# Designing an antibody Fv against a halobacterial DUF433 protein

The target is a DUF433 domain-containing protein from Halobacteria, possibly just one domain of it: MAEIVKTEGVLGGKARLDGRRIAVLDIAERVLDHGRTPEHVVDQLDITLAEVYAALAYYYEHIDEMNAARERRRERDEQLRRESKAPETIEQ

The starting antibody Fv is: VH: EVQLVESGAEVKKPGASVKVSCKASGYTFTTYHIHWVRQAPGQRLEWMGWILPVMGFTKYSQKFQDRVTITRDTSASTAYMELSSLRSEDTAIYYCARQDYSSSSSSSGGYVDFIAYWGQGTLVTVSS VL: QSALTQPASVSGSPGQSITISCTGTSSDVGRLNYVSWFQQHPGKAPKLMLYDVSKRPSGVSSRFSGSKSGNTASLTISGLQAEDEADYYCSSYGNSYPGVFGGGTKLTVL

In silico complex, binder last:
């Protein structure tokens, strides 16, 4: 039975598939942002279709949480790009 | 075999709305994206949006997002595209198309998505 | 915003080989990782001819082949036949949502 859990110390407490280190947002971005079919994600992540649907159902029911998580991911990704692009002199 | 059958041609006046249907058969309707793509006479293919019928998730082209609504009826295996506030430049053939996926040829193994199966197209004419 | 660039037209004689190019220009489509090619005869729906750069769906003639080099994908039609006269569109489906169709290429068979 596919369930969504939050565990302190696992993926920073993010909503994830029970028994995996795969966040709901990892699945939702693949399906909704990148337009991958659920079956593609099943094969790509070696998970079940029930797990994909559980993640999507959670996303649908927790839109505000998911929007906040997207924003935090976008901010972190931007910071990592700046850190990887600044090998030389940093002012001050 | 995958088949997509669209509703018949429509003639509309400016300012009206049109709703085109796309009845799918030969596969599990809920798990594959249905895209809507239009083509004005002599023009290129223009993507409008998609629906993933499980739970009805949609994504719209920025150009159409204020006027297009894509829906589905899972019990009828049918997707719908409704375009409102019609103008003469909306005269076009409207296609539905089903996404597919396959393994990629990469040495590490991977997957690719692509538009594979098309409906026959629905001509919508907006006469002023 | 980036689009896929195709020549407006190409022509060839029966029996020749012709090539149609599709070039991605920047950013979200800078690499053509998931190129598909569609054939469209007048008054007909598009038909998938190639996906994943070079793979043919069942029922598509081996005269149709595809390749990619850098940021340019190519569709090659060998042994050109009169029924190949059609419009051809490339598409890149992936991170580059939405509207990633090339402008189309009219193939004329002389």
């Amino acid at each position: 039975m596919a369930e969504i859990v939050k565990t302190e110390g696992v993926l920073g407490g993010k909503a994830r598939l029970d028994g995996r280190r795969i966040a709901v947002l990892d699945i939702a971005e693949r399906v909704l942002d990148h337009g991958r079919t659920p079956e593609h994600v099943v094969d790509q992540l070696d998970i079940t279709l029930a797990e994909v649907y559980a993640a999507l159902a959670y996303y649908y029911e927790h839109i505000d949480e998911m929007n906040a998580a997207r924003e935090r991911r976008r901010e972190r990704d931007e910071q990592l790009r700046r850190e990887s692009k600044a090998p030389e002199t940093i002012e001050q | 075999e995958v088949q997509l059958v669209e509703s018949g041609a429509e003639v509309k006046k400016p300012g009206a709305s049109v709703k085109v249907s796309c009845k799918a058969s030969g596969y599990t309707f809920t798990t594959y994206h249905i895209h809507w793509v239009r083509q004005a006479p002599g023009q290129r293919l223009e993507w409008m949006g998609w629906i993933l019928p499980v739970m009805g998730f949609t994504k719209y082209s920025q150009k159409f997002q204020d006027r297009v609504t894509i829906t589905r009826d899972t019990s009828a295996s049918t997707a719908y595209m409704e375009l409102s506030s019609l103008r003469s430049e909306d005269t076009a053939i409207y296609y539905c198309a089903r996404q597919d996926y396959s393994s990629s040829s990469s040495s590490s193994g991977g997957y690719v998505d692509f538009i594979a199966y098309w409906g026959q197209g629905t001509l919508v004419t907006v006469s002023s | 915003q980036s689009a896929l660039t195709q020549p407006a037209s190409v022509s060839g004689s029966p029996g020749q080989s012709i090539t149609i190019s599709c070039t991605g220009t920047s950013s979200d489509v800078g690499r053509l990782n998931y190129v598909s090619w569609f054939q469209q005869h007048p008054g007909k729906a598009p038909k998938l001819m190639l996906y994943d750069v070079s793979k043919r769906p069942s029922g598509v003639s081996s005269r149709f082949s595809g390749s990619k080099s850098g940021n340019t994908a190519s569709l090659t039609i060998s042994g050109l036949q009169a029924e190949d006269e059609a419009d051809y569109y490339c598409s890149s489906y992936g991170n580059s949502y939405p509207g990633v169709f090339g402008g189309g290429t009219k193939l004329t068979v002389l």

The site includes a helix, loop and helix running from target Val31 to Gln44, rich in polar and acidic side chains, and a hydrophobic helical face from Tyr53 to Tyr60. At the start, CDR-H2 covers that face and target Leu32, CDR-H3 lies along Gly35 to Gln44, and CDR-L3 meets His34 and Gly35. CDR-H1 also reaches the target.

Antibody residues are labelled VH or VL and numbered sequentially along each chain. Each variant is compared with the parent, the best design so far. All structures and mutation effects here come from a prediction model, not from measurement.

## VH Val54Glu and VH Lys59Tyr

This pair of CDR-H2 mutations is predicted to bind far worse. In the parent, VH Val54 rests against target Tyr53, and VH Lys59 hydrogen-bonds to the backbone of target Asp33. The variant has no reliable docked position. A charge beside the hydrophobic face or the loss of the lysine's bond could be responsible.

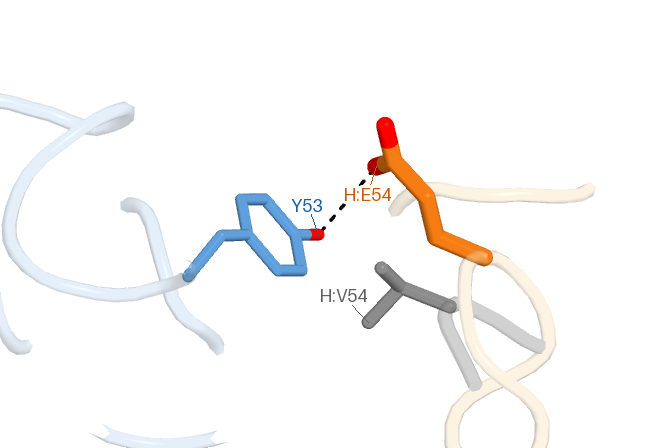
VH Val54Glu beside target Tyr53, with the old side chain in gray, the new one in orange and target residues in blue. Only one of the repeated predictions is pictured each time, with dashes for its possible hydrogen bonds; the text counts only contacts that most of the models share.

## VH Met55Phe and VL Ser96Asp

With these two mutations, computed binding goes up. VH Phe55 covers target Leu56 and Ala57 as methionine did, and its rigid ring may fit that surface more snugly. VL Asp96 grazes target Asp33 and His34, where serine had no consistent contact.

Elsewhere, VH Thr31 gains contact with target Tyr53 and VH Tyr32 bonds to target Glu39, while VL Tyr97 slips off target Gly35. Both mutations enter the parent.

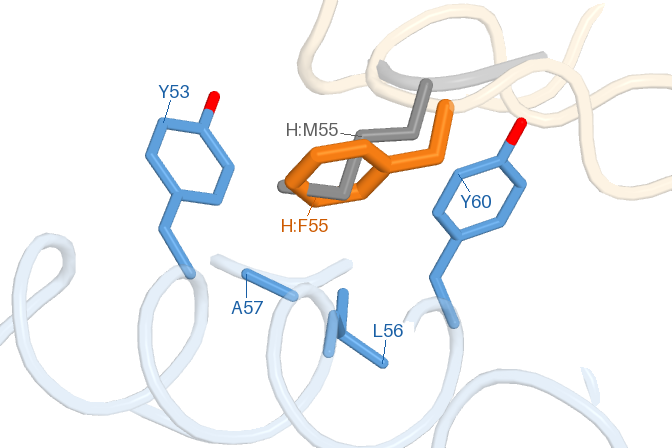
VH Met55Phe with target Tyr53, Leu56, Ala57 and Tyr60.

## VH Thr31Ile and VH His33Asp

Changing these CDR-H1 residues makes the Fv much less likely to bind, by the model. VH Thr31 had touched target Tyr53, while VH His33 bonded to the backbone of target Val31 and lay against Gly35. The variant cannot be placed with confidence. Aspartate cannot normally donate a hydrogen bond to a backbone carbonyl, which may matter, though the isoleucine could also contribute.

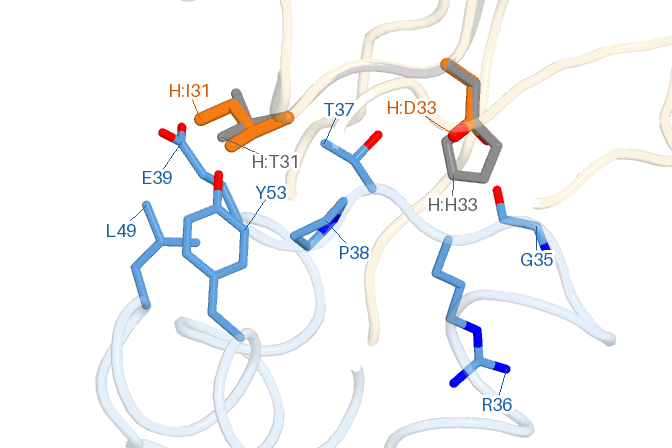
VH Thr31Ile and His33Asp, overlaid on the parent's pose, near target Gly35 to Glu39, Leu49 and Tyr53.

## VH Phe57Tyr

Adding one hydroxyl in CDR-H2 sends computed binding sharply down. VH Phe57 nestles among target Leu32, Leu56, Tyr59 and Tyr60. Tyrosine keeps the other contacts but loses Leu56, and VH Thr31 leaves target Tyr53. This hydrophobic pocket seems to have little tolerance for extra length or a polar tip.

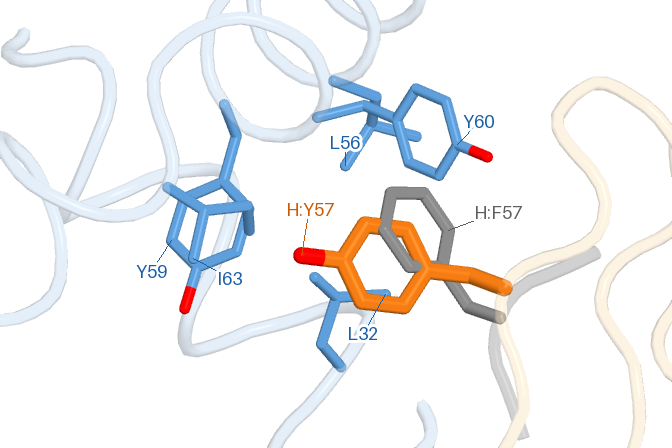
VH Phe57Tyr among target Leu32, Leu56, Tyr59, Tyr60 and Ile63.

## VH Phe55Tyr and VH Phe57Ser

The double variant is predicted to bind much worse, and the model finds no convincing complex. The two phenylalanines had together covered the target's hydrophobic face. Serine would leave the pocket at VH 57 largely empty, which could be explanation enough, so the effect of VH Tyr55 remains unknown.

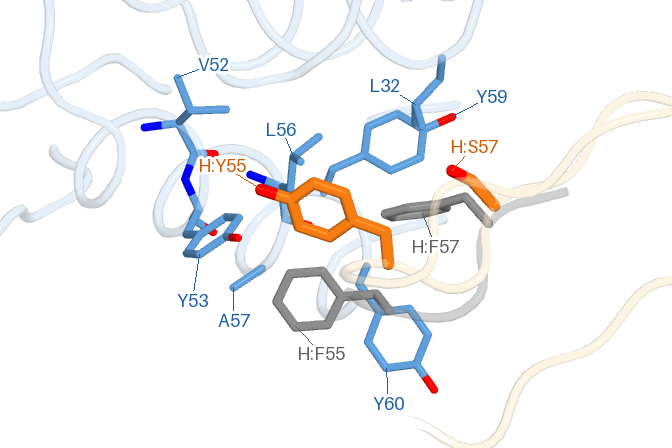
VH Phe55Tyr and Phe57Ser, overlaid on the parent's pose, near target Leu32, Leu56, Ala57, Tyr59 and Tyr60.

## VH Phe57Leu and VL Gly94Arg

Computed binding falls steeply with this pair, and the docking becomes uncertain. Leucine is hydrophobic but lacks the broad, flat ring that VH Phe57 sets in the pocket. Meanwhile, a bulky arginine replaces a CDR-L3 glycine that just brushed target His34 and may have no room for a side chain. Either could be at fault.

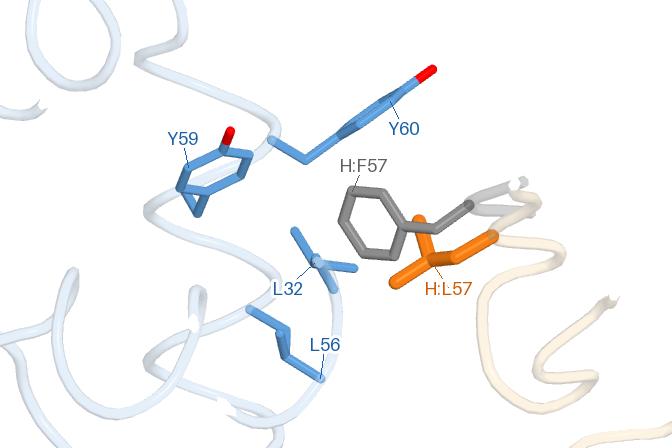
VH Phe57Leu with target Leu32, Leu56, Tyr59 and Tyr60.

## VL Asp96Leu

Leucine here leaves predicted binding about the same. The aspartate's light contact with target Asp33 and His34 disappears, as does the bond from VH Tyr32 to target Glu39. Neither seems to matter much, which hints that VH Phe55 drove the earlier gain. The parent keeps VL Asp96.

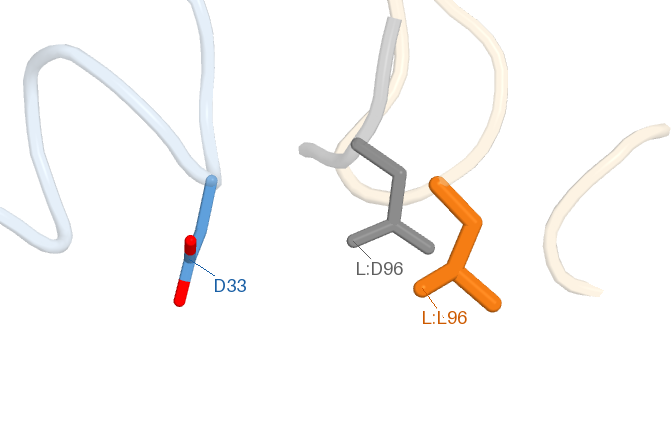
VL Asp96Leu near target Asp33.

## VH Tyr101Asp

This CDR-H3 variant is far less likely to bind, by the model. VH Tyr101 lies across target Glu39 and His40 and hydrogen-bonds to Asp43, whereas the aspartate variant has no dependable binding position. The likely cost is losing both the ring and the hydrogen-bond donor, perhaps worsened by repulsion from the target's acids.

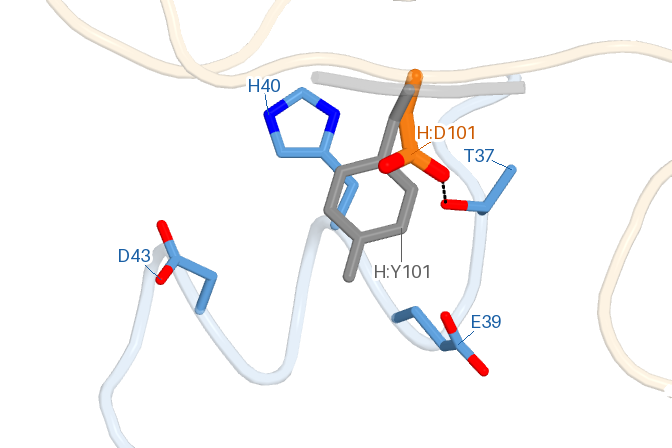
VH Tyr101Asp with target Thr37, Glu39, His40 and Asp43.

## VH Tyr111Arg

Arginine at this CDR-H3 position is predicted to bind better. The parent's tyrosine touches target His40 and Asp43. Arginine keeps both and reaches Gln44, while VH Tyr101 settles more closely against Asp43. A long, positive side chain plausibly suits this acidic patch, although no salt bridge is evident. VH Arg111 is carried forward.

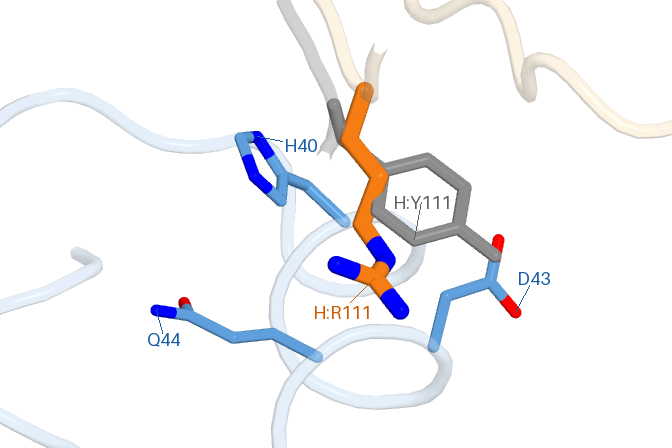
VH Tyr111Arg with target His40, Asp43 and Gln44.

## VL Tyr93Trp

The larger ring in CDR-L3 makes little difference to computed binding. VL Tyr93 rests on target Gly35 and bonds to its backbone, while tryptophan only skims His34 and Gly35. VH His33 also loses touch with Gly35. These contacts appear dispensable, but with nothing gained, tyrosine stays.

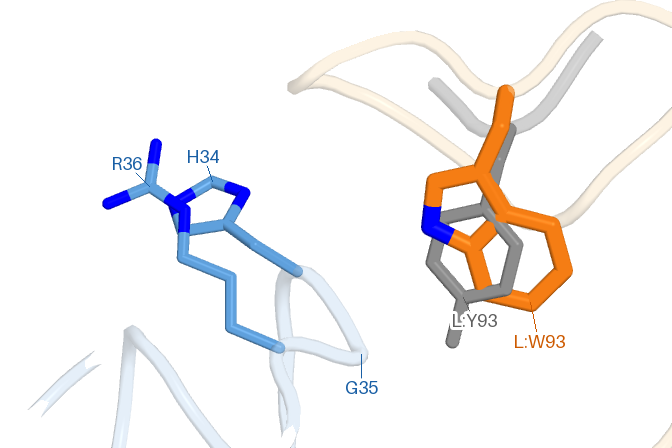
VL Tyr93Trp beside target His34, Gly35 and Arg36.

## VH Arg111Tyr and VL Arg31Asn

Restoring the tyrosine while changing CDR-L1 brings computed binding down. VL 31 has no lasting target contact as either residue. VH Tyr111 reaches target His40, Asp43 and Gln44 just as arginine does, but VH Tyr101 loses its close fit against Asp43, and VH His33 its bond to the backbone of target Val31.

This agrees with a preference for VH Arg111, and suggests that charge or an effect on neighbours matters more than reach. The VL mutation may contribute too. The parent stands.

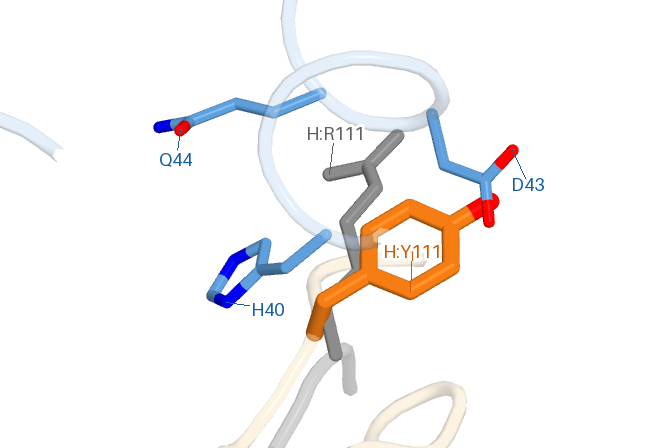
VH Arg111Tyr with target His40, Asp43 and Gln44.

## VH Asp100Ser and VL Tyr97Phe

Together these make the Fv more likely to bind, by the model. VH 100 is at the fringe of target Thr37 before and after, though serine removes a negative charge near an acidic helix. VL Tyr97 has no stable contact in this parent, whereas phenylalanine lies against target Gly35 and forms a backbone-to-backbone hydrogen bond with His34.

VL Asp96 also gains a bond to target His34, while VH His33 and VL Tyr93 give up contacts with Gly35. CDR-L3 seems to reseat on the target, but the credit cannot be divided. Both mutations join the parent.

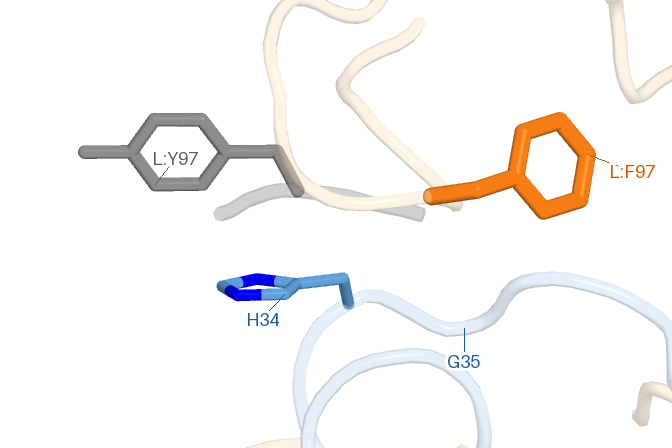
VL Tyr97Phe by target His34 and Gly35, with the old binder overlaid on the new pose.

## VH Tyr101Arg and VL Asn95Arg

The two arginines are predicted to bind far worse, with no trustworthy complex. In the parent, VH Tyr101 spans target Thr37, Glu39, His40 and Asp43, and VL Asn95 hydrogen-bonds to target His34 and Arg36. Positive charge may be no substitute for the tyrosine ring, and an arginine at VL 95 could also repel target Arg36.

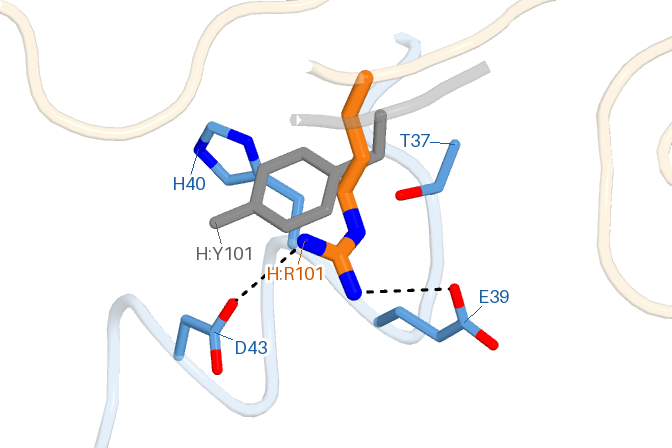
VH Tyr101Arg with target Thr37, Glu39, His40 and Asp43.

## VH Asp113Thr

This single CDR-H3 mutation drives computed binding far down. VH Asp113 hydrogen-bonds to the backbone and side chain of target Thr37 and to His40. With threonine, the model loses confidence in the docking. A carboxylate is well suited to accepting bonds at the start of a helix, and a shorter, neutral side chain probably cannot reproduce that network.

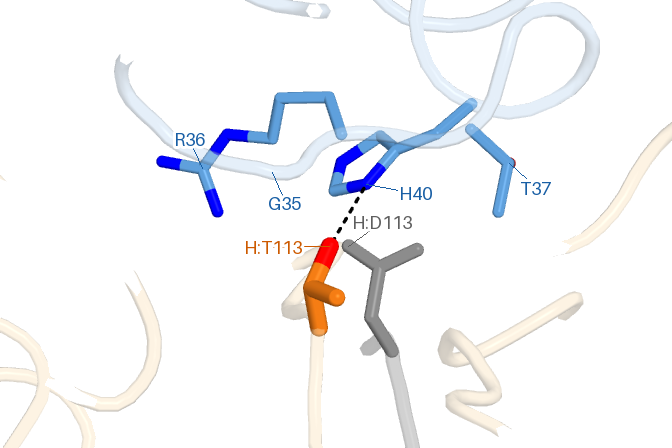
VH Asp113Thr with target Gly35, Arg36, Thr37 and His40.

## VH Phe57Ile and VH Tyr101Glu

Replacing both rings leaves the Fv much less likely to bind, by the model, and without a settled position. Isoleucine probably fills the hydrophobic pocket poorly, while glutamate removes the tyrosine's broad contact and brings another acid toward target Glu39 and Asp43. Their effects cannot be separated, but both echo earlier variants.

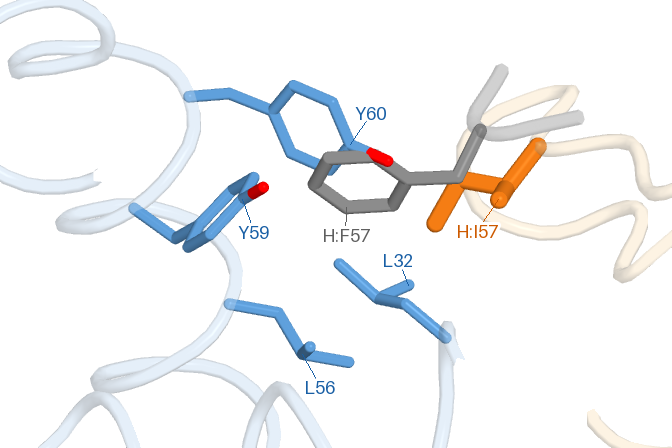
VH Phe57Ile with target Leu32, Leu56, Tyr59 and Tyr60.

## VL Asp96Ser

Returning to serine leaves computed binding essentially level. Like aspartate, it touches and hydrogen-bonds to target His34, and it adds a bond to the backbone of target Asp33. The negative charge looks unnecessary, again pointing to VH Phe55 as the useful half of that earlier pair. The parent retains aspartate.

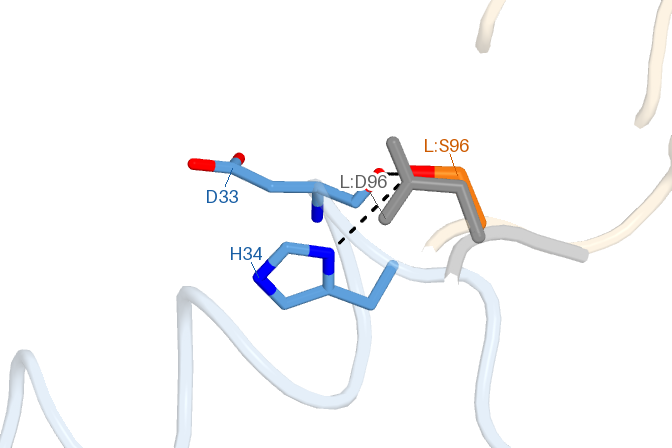
VL Asp96Ser beside target Asp33 and His34.

## VH Phe57Lys and VH Arg111Gln

This combination is predicted to bind much worse, and no credible complex emerges. Lysine would put a charge into the hydrophobic pocket that phenylalanine filled, while glutamine removes the positive charge beside target Asp43. Given the sensitivity of VH 57, the result says little about glutamine alone.

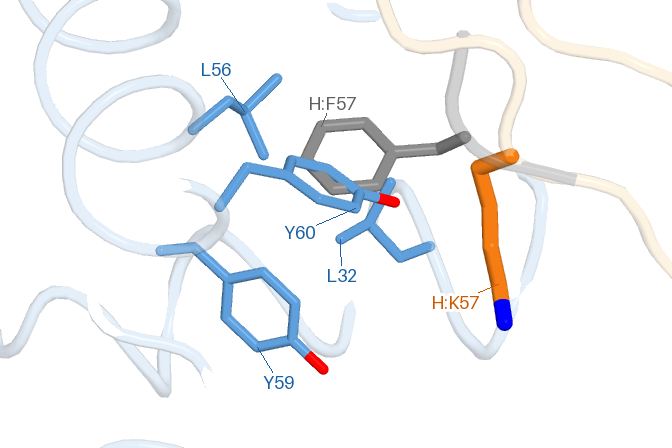
VH Phe57Lys with target Leu32, Leu56, Tyr59 and Tyr60.

## VH Tyr32Asn

Predicted binding hardly moves with this CDR-H1 mutation. VH Tyr32 leans on target Glu39 and hydrogen-bonds to it, while asparagine only brushes Thr37. VH Thr31 also loses target Tyr53. These CDR-H1 contacts seem to add little, and the parent is unchanged.

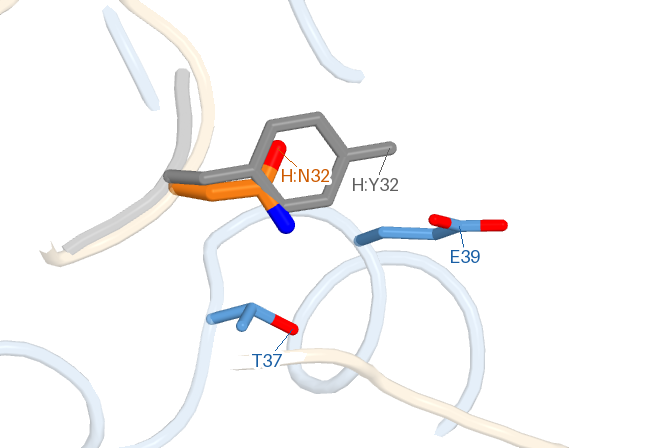
VH Tyr32Asn near target Thr37 and Glu39.

## The resulting design

The best design overall is: VH: EVQLVESGAEVKKPGASVKVSCKASGYTFTTYHIHWVRQAPGQRLEWMGWILPVFGFTKYSQKFQDRVTITRDTSASTAYMELSSLRSEDTAIYYCARQSYSSSSSSSGGRVDFIAYWGQGTLVTVSS VL: QSALTQPASVSGSPGQSITISCTGTSSDVGRLNYVSWFQQHPGKAPKLMLYDVSKRPSGVSSRFSGSKSGNTASLTISGLQAEDEADYYCSSYGNDFPGVFGGGTKLTVL

It carries VH Met55Phe, Asp100Ser and Tyr111Arg, with VL Ser96Asp and Tyr97Phe. It is predicted to bind far better than the starting Fv, and the model is confident in its interface.

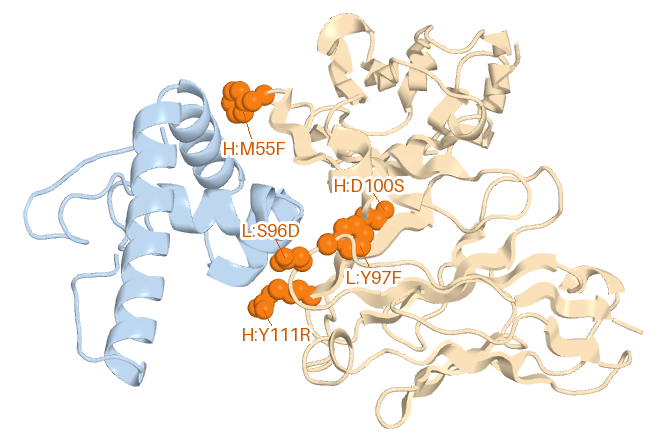
The final complex, with the target in pale blue, the Fv in pale orange and side chains that differ from the start as orange spheres.

## What this target wants from a binder

On the hydrophobic face, the predictions favor phenylalanine at VH 57, among target Leu32, Leu56, Tyr59 and Tyr60, and probably another at VH 55, over Leu56 and Ala57. Even tyrosine is disfavored at VH 57.

Along target Thr37 to Gln44, they favor VH Tyr101 for its ring and its bond to Asp43, VH Asp113 for its bonds to Thr37 and His40, and a positive VH Arg111 by the acidic patch. Against target His34 and Gly35, VL Phe97 is favored, though only tested together with VH Ser100. VH 32, VL 93 and VL 96 tolerate the replacements tried.

The predictions argue against smaller or charged residues at VH 57, charged ones at VH 101, and giving up the carboxylate at VH 113. VH Thr31, His33, Val54 and Lys59, and VL Gly94 and Asn95, were changed only in pairs that fared badly, so keeping them is the cautious choice.